# Designing a minibinder for a PRC-barrel protein

The target is a bacterial PRC-barrel domain-containing protein.

Target sequence: MGEHQRDSEWNVAEWHGKMLVDRNGEKIGKLQDVYVDVENDEPQFGTVKEGFIGRHLTFVPLGGISVGPDDLQVAVSKEQVKDAPNIEQHGDELSQADESVLYHHYELNYTPPNTESGRRLARR

Starting binder sequence: QKLSKRERLYYKYKRQIQEYIRYIRRLKSELANGGGMSAKARRNKRKRLRRAQRRLARLRRLLAAQ

The two are predicted to dock like this:
């Protein structure tokens, strides 16, 4: 029995640079960063840089993701992503207010952690 | 445990080939069982399938050249 590297299939480092596509296969953008849930280290959102609009970062939920060799297909539509709040990134974390707005937009359940930080997401 | 550049490429190509084989199998299954898929989504998925098949063929040639 040889050892397997199956545990690295959701290895976030291997997702770097892959194209995000929506539920219909429409291109969303190239994955920049992954934000994980601080309590379980599971990927929750990926960021993409918007094209000609400059350096606005768009957060895309990764729930229900289908991992391919060159792309990542997410369960949300490109339209939902286009309507997502514009969040400027100044560090590895978002404010709790920004996290709340983000989760609400995608109709996800937001439960702040029971820690002094009060944060749910951290960039990895 | 040092691997030569040639050995690193060999294992890289082998891993990528397996990823594409699994991916192509999944795309074919989704196309065969895709009730409720829009015409646009089906067209995009077939385009992705063709691209994946070309990349797999390229990877197999690269591996054989090692």
């Amino acid at each position: 029995m040889g050892e397997h590297q199956r545990d690295s299939e959701w290895n976030v480092a291997e997702w770097h640079g892959k194209m995000l596509v929506d539920r219909n296969g429409e291109k969303i953008g190239k994955l920049q960063d992954v934000y994980v849930d601080v309590e379980n280290d599971e990927p929750q959102f990926g960021t993409v840089k918007e094209g000609f609009i400059g350096r606005h970062l768009t957060f895309v939920p990764l729930g229900g993701i289908s991992v391919g060799p060159d792309d990542l297909q997410v369960a949300v539509s490109k339209e939902q992503v286009k309507d997502a709040p514009n969040i400027e990134q100044h560090g590895d974390e978002l404010s709790q207010a920004d996290e709340s707005v983000l989760y609400h937009h995608y109709e996800l359940n937001y439960t702040p952690p029971n820690t002094e930080s009060g944060r749910r997401l951290a960039r990895r | 445990q040092k691997l030569s550049k040639r050995e690193r490429l060999y294992y890289k190509y082998k891993r990528q080939i397996q990823e594409y084989i699994r991916y192509i199998r999944r795309l074919k299954s989704e196309l065969a069982n895709g009730g409720g898929m829009s015409a646009k989504a089906r067209r995009n998925k077939r385009k992705r399938l063709r691209r994946a098949q070309r990349r797999l063929a390229r990877l197999r040639r690269l591996l054989a050249a090692q």

All structures and effects on binding here are computational predictions and have not been measured experimentally.

## The target's loops at N24 and P69

Problem: The starting binder has no reliable placement on the target, so its contacts are unknown. What happens with S38P in a binder loop and K40V in helix 2?

Solution: The pair is expected to help, and this design becomes the parent, on which further swaps are made. V40 rests against target N24, which P38 just grazes. A stiffer loop and a compact side chain may help seat the helix, though neither swap is tested alone.

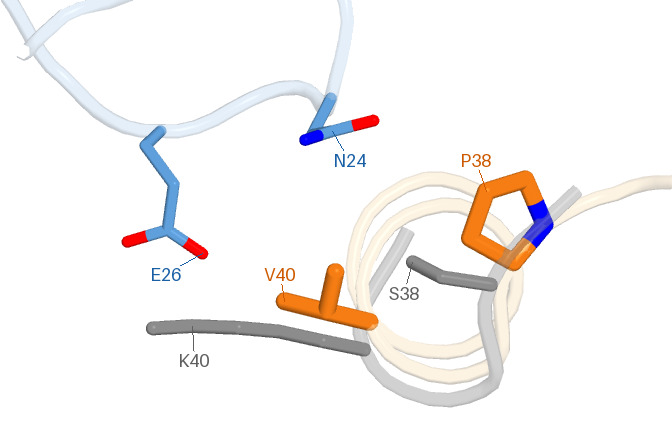
Binder swaps K40V and S38P are shown with target N24 and E26, with old side chains gray, new ones orange and target residues blue. Throughout, dashed lines are the polar contacts of just the one model drawn; the text counts only contacts that most of the models share.

Problem: Binder N44, in helix 2, lies against target G25 and hydrogen-bonds to target E26 and the N24 backbone. How does N44T fare?

Solution: The modelled interaction gets much weaker, and the parent stays. No dependable pose remains. Threonine's short, branched side chain probably cannot bridge the loop as asparagine's amide does.

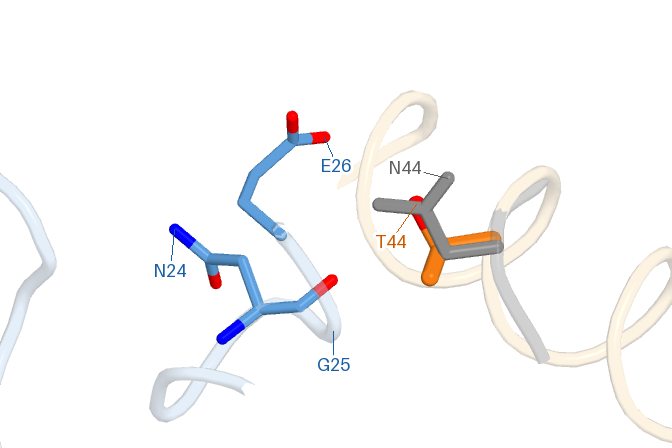
N44T is laid onto the parent's pose beside target N24, G25 and E26.

Problem: A design combines Y23W in helix 1, G34S in a loop and L59V in helix 2. Only Y23 has lasting contacts, against target G68 and P69. What follows?

Solution: The modelled interaction gets much stronger, making this the parent. W23 covers target V67 as well as G68 and P69, and binder R26 gains a hydrogen bond to target S66. The broader ring plausibly fits this loop better, but the other swaps may contribute.

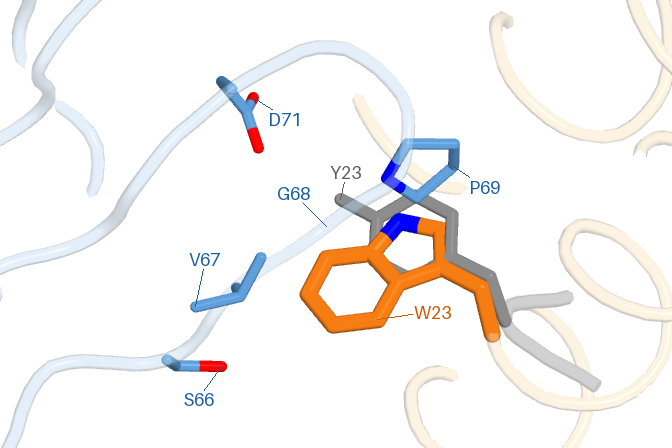
Y23W is shown with target S66, V67, G68, P69 and D71.

Problem: Binder E19, in helix 1, leans on target P69, while binder N44 bridges target N24 to E26. What do E19Y and N44S do together?

Solution: They are expected to hurt greatly and are dropped. The binder's placement becomes uncertain. Serine, like threonine, may be too short for the bridge, although the bulky tyrosine could also interfere.

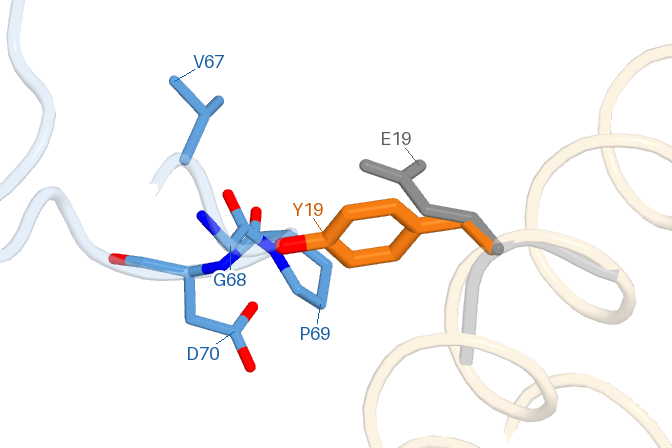
E19Y is overlaid on the parent's pose near target V67, G68, P69 and D70.

Problem: Binder R48, in helix 2, forms a salt bridge with target D71 and a hydrogen bond with target Q73. What is the effect of R48H?

Solution: A much weaker modelled interaction leaves the parent in place. The design finds no convincing pose. Histidine is shorter and mostly uncharged, so it likely supplies neither the reach nor the charge for D71.

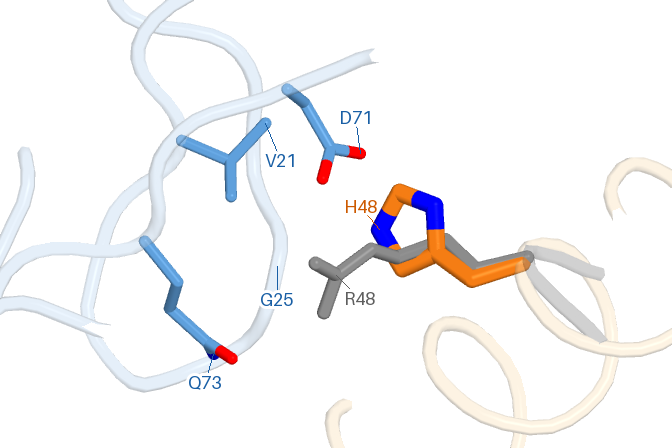
R48H is placed on the parent's pose with target V21, G25, D71 and Q73.

## The binder's N-terminal loop and helical surfaces

Problem: Binder S4 sits in a loop with no regular target contact. What does S4T do?

Solution: Predicted binding barely moves, and S4 stays. Threonine finds no partner either, so its extra methyl group presumably adds nothing to the interface.

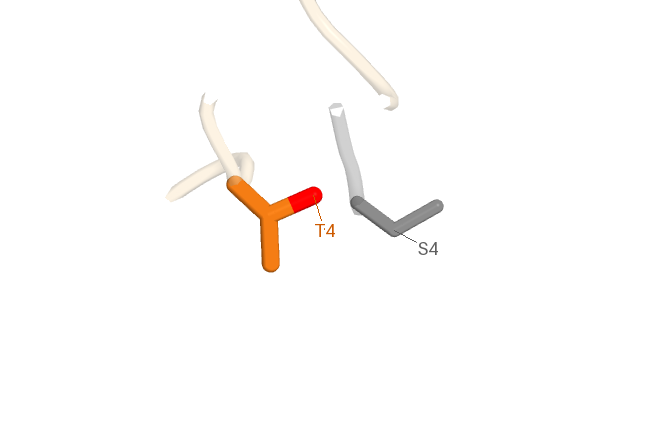
S4T is shown with no target residue near enough to draw.

Problem: Binder R42 belongs to helix 2 but makes no lasting contact with the target. How does R42V compare?

Solution: The modelled interaction is about the same, and the swap is not kept. Valine also stays clear of the target, suggesting that this charge is dispensable.

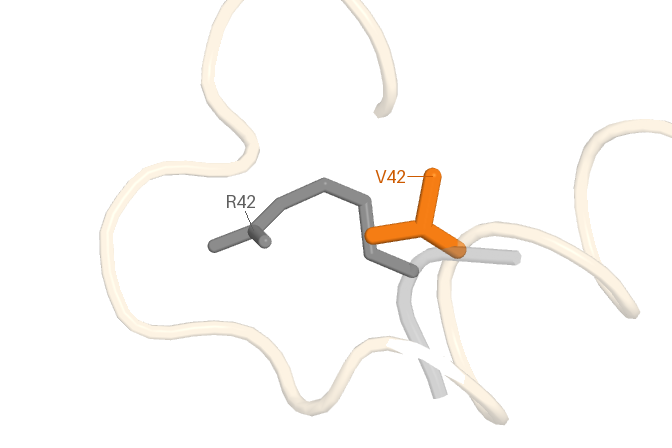
R42V appears with no target residue in drawing range.

Problem: Binder W23 covers target V67 to P69, K45 in helix 2 brushes target Q73, and binder loop residue L3 has no regular partner. What comes of L3M, W23Y and K45A?

Solution: The combination is expected to hurt, so the parent stands. Y23 keeps target G68 and P69 but loses V67, whose backbone now hydrogen-bonds to binder R26. M3 and A45 make no lasting contacts. The smaller ring is a likely cause, consistent with the earlier Y23W design, but neither design isolates it.

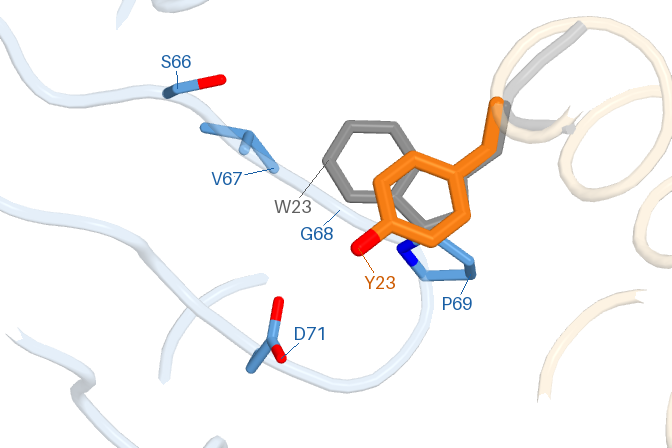
W23Y is shown beside target S66, V67, G68, P69 and D71.

Problem: In helix 2, A41 nestles against target N24, and R55 lies against target D70 in a salt bridge. What happens with A41N and R55H?

Solution: The modelled interaction weakens sharply, and both are discarded. Each new residue touches and hydrogen-bonds to the same partner as its predecessor touched, but position 55 loses its salt bridge. Binder V40 also leaves N24, and binder R51 comes near the likewise positive target K27. Lost charge pairing, crowding at position 41, or both may outweigh the new hydrogen bonds.

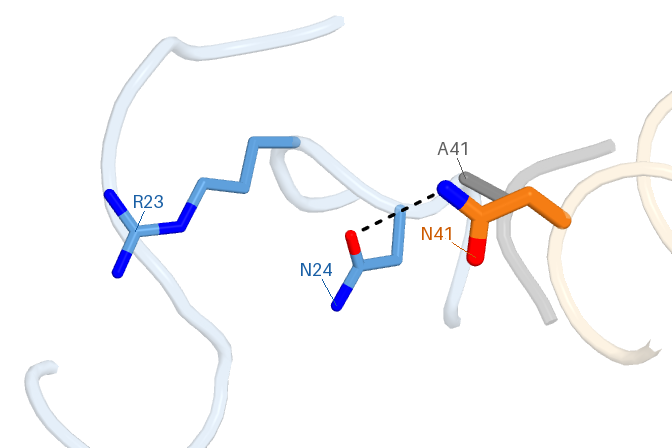
A41N is shown with target R23 and N24.

Problem: Binder L27, in helix 1, has no consistent target contact. What does L27A bring?

Solution: It is expected to help, and this design becomes the parent. A27 has no target partner either, while binder W23 loses target G68 and binder R26 loses its hydrogen bond to target S66. The contacts do not explain the gain.

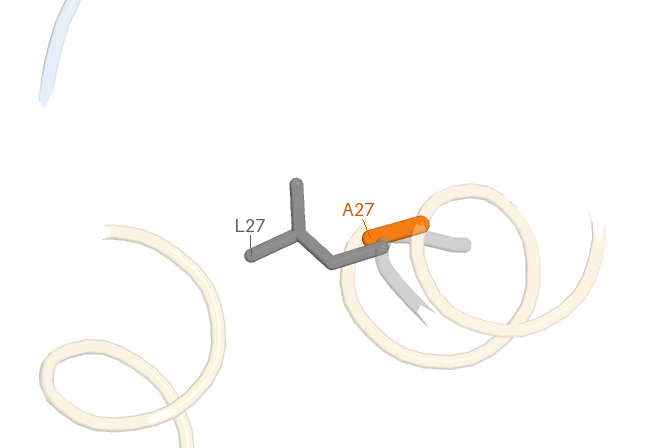
L27A is shown without target residues, as none is close enough.

Problem: Binder R22, also in helix 1, lacks a regular target partner. How does R22A fare?

Solution: Little changes in predicted binding, and R22 stays. A22 makes no lasting contact. Binder E19 no longer sits near the likewise negative target E14, but that brings no evident benefit.

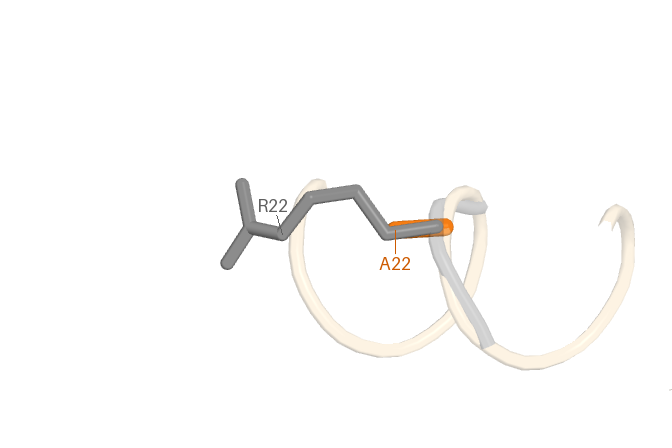
R22A appears with no target residue close enough to draw.

Problem: Binder loop residue S4 still has no steady partner. What does S4T do in the current parent?

Solution: The modelled interaction holds level, and the parent is unchanged. T4 again appears to lie outside the interface.

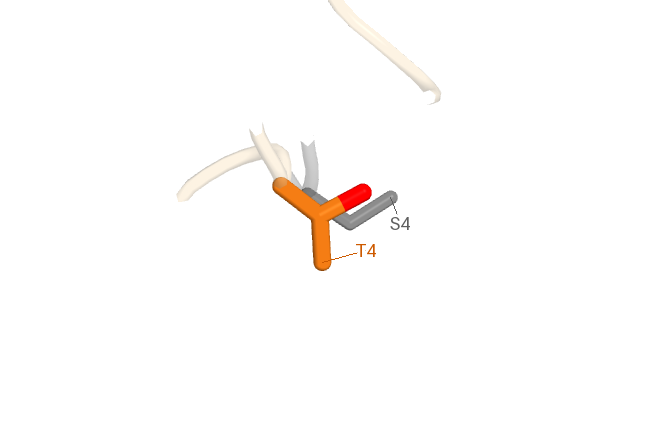
S4T is shown with no target residue within drawing distance.

## The target's E14 and its P69 to Q73 stretch

Problem: In helix 1, Y20 rests on target P69 and D70 and hydrogen-bonds to D70, while W23 also touches P69. What follows from Y20V and W23D?

Solution: These swaps are expected to hurt badly and are not kept. The binder has no trustworthy placement. Removing both rings probably uncovers P69, and aspartate adds negative charge near an acidic loop, but the two swaps' effects cannot be separated.

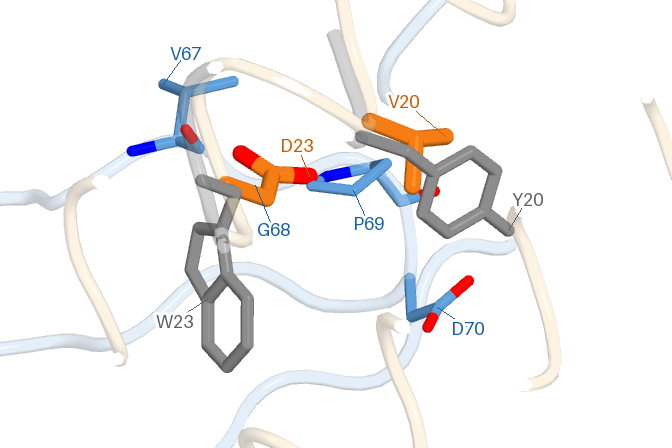
Y20V and W23D are laid onto the parent's pose with target V67, G68, P69 and D70.

Problem: Binder R15, in helix 1, only grazes E14 in a target helix. What does R15K change?

Solution: Predicted binding stays about level, so R15 remains. K15 does form a salt bridge with target E14, but perhaps water competes too well for such a peripheral pair to matter.

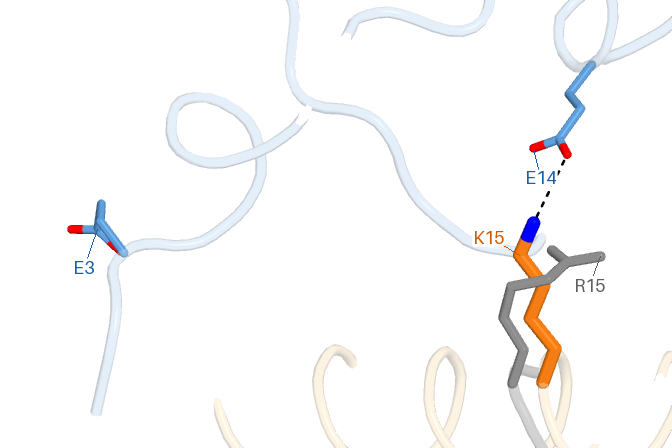
R15K is shown with target E3 and E14.

Problem: Binder R15 skims target E14, binder R26 now has no regular partner, and binder R48 holds target D71 and Q73. How do R15Y, R26L and R48N fare?

Solution: The modelled interaction gets far weaker, and the parent stays. Y15 hydrogen-bonds to target E14, binder E19 is no longer close to that residue, and L26 has no partner. N48 only brushes target D71. Its lost salt bridge is a likely cause, though this design alone cannot establish that.

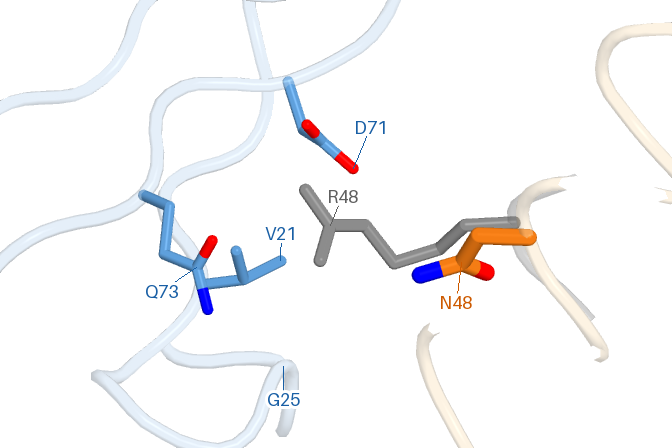
R48N is shown with target V21, G25, D71 and Q73.

Problem: What happens with R48N alone, replacing the binder arginine that pairs with target D71 and Q73?

Solution: This swap is expected to hurt greatly by itself and is dropped. N48 again scarcely reaches D71 and makes no hydrogen bond to Q73. As with histidine, a short, neutral side chain seems unable to replace arginine.

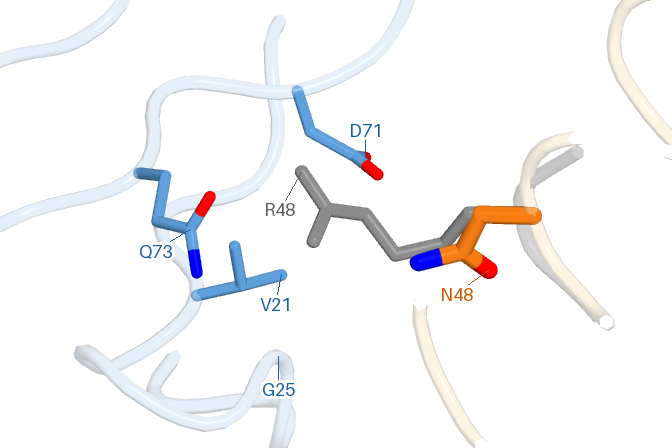
R48N appears beside target V21, G25, D71 and Q73.

Problem: Binder R15 has only its light touch on target E14. What does R15L do?

Solution: No real change in binding is predicted, and the parent is retained. L15 has no lasting target contact. Together with the lysine result, this suggests that position 15 contributes little.

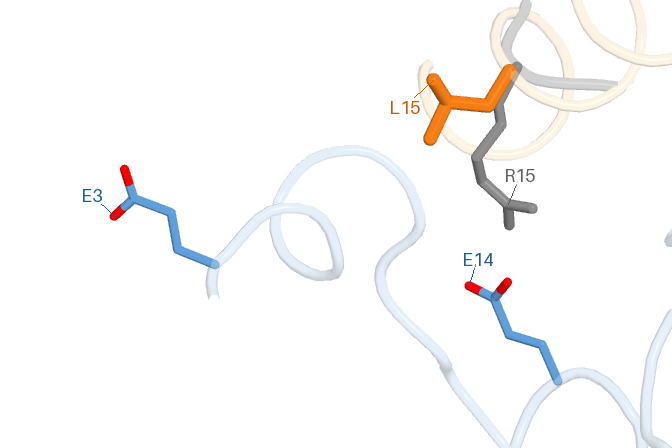
R15L is shown with target E3 and E14.

## The whole interface

The best design carries S38P, K40V, Y23W, G34S, L59V and L27A. Its modelled interaction is much stronger than the starting binder's, and its interface is predicted with confidence.

Final binder sequence: QKLSKRERLYYKYKRQIQEYIRWIRRAKSELANSGGMPAVARRNKRKRLRRAQRRLARVRRLLAAQ

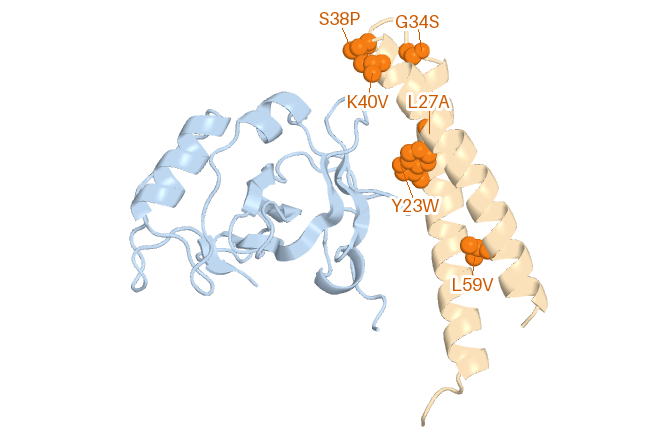
The final complex shows the target in pale blue and the binder in pale orange, with side chains that differ from the start as orange spheres.

The predictions favor a binder that grips two target loops. At the acidic loop, they favor long, positive side chains from helix 2. Binder R48 pairs with target D71 and nearby Q73, R55 with target D70, and R51 with both aspartates. Of these, only R48 is tested alone. Helix 1 covers target P69 with the aromatic Y20 and W23, and tryptophan appears preferable to tyrosine at position 23.

At the target's N24 to E26 loop, the predictions favor asparagine at binder position 44 for its hydrogen bonds, with the compact, nonpolar V40 and A41 alongside. Away from the contacts, alanine is favored over leucine at binder position 27, while positions 4, 15, 22 and 42 tolerate the single swaps tried.

The predictions argue against shortening binder N44 or replacing R48 with a short, neutral residue. On the evidence of combined swaps, they also disfavor stripping the rings from binder positions 20 and 23, and enlarging A41 while giving up the charge of R55.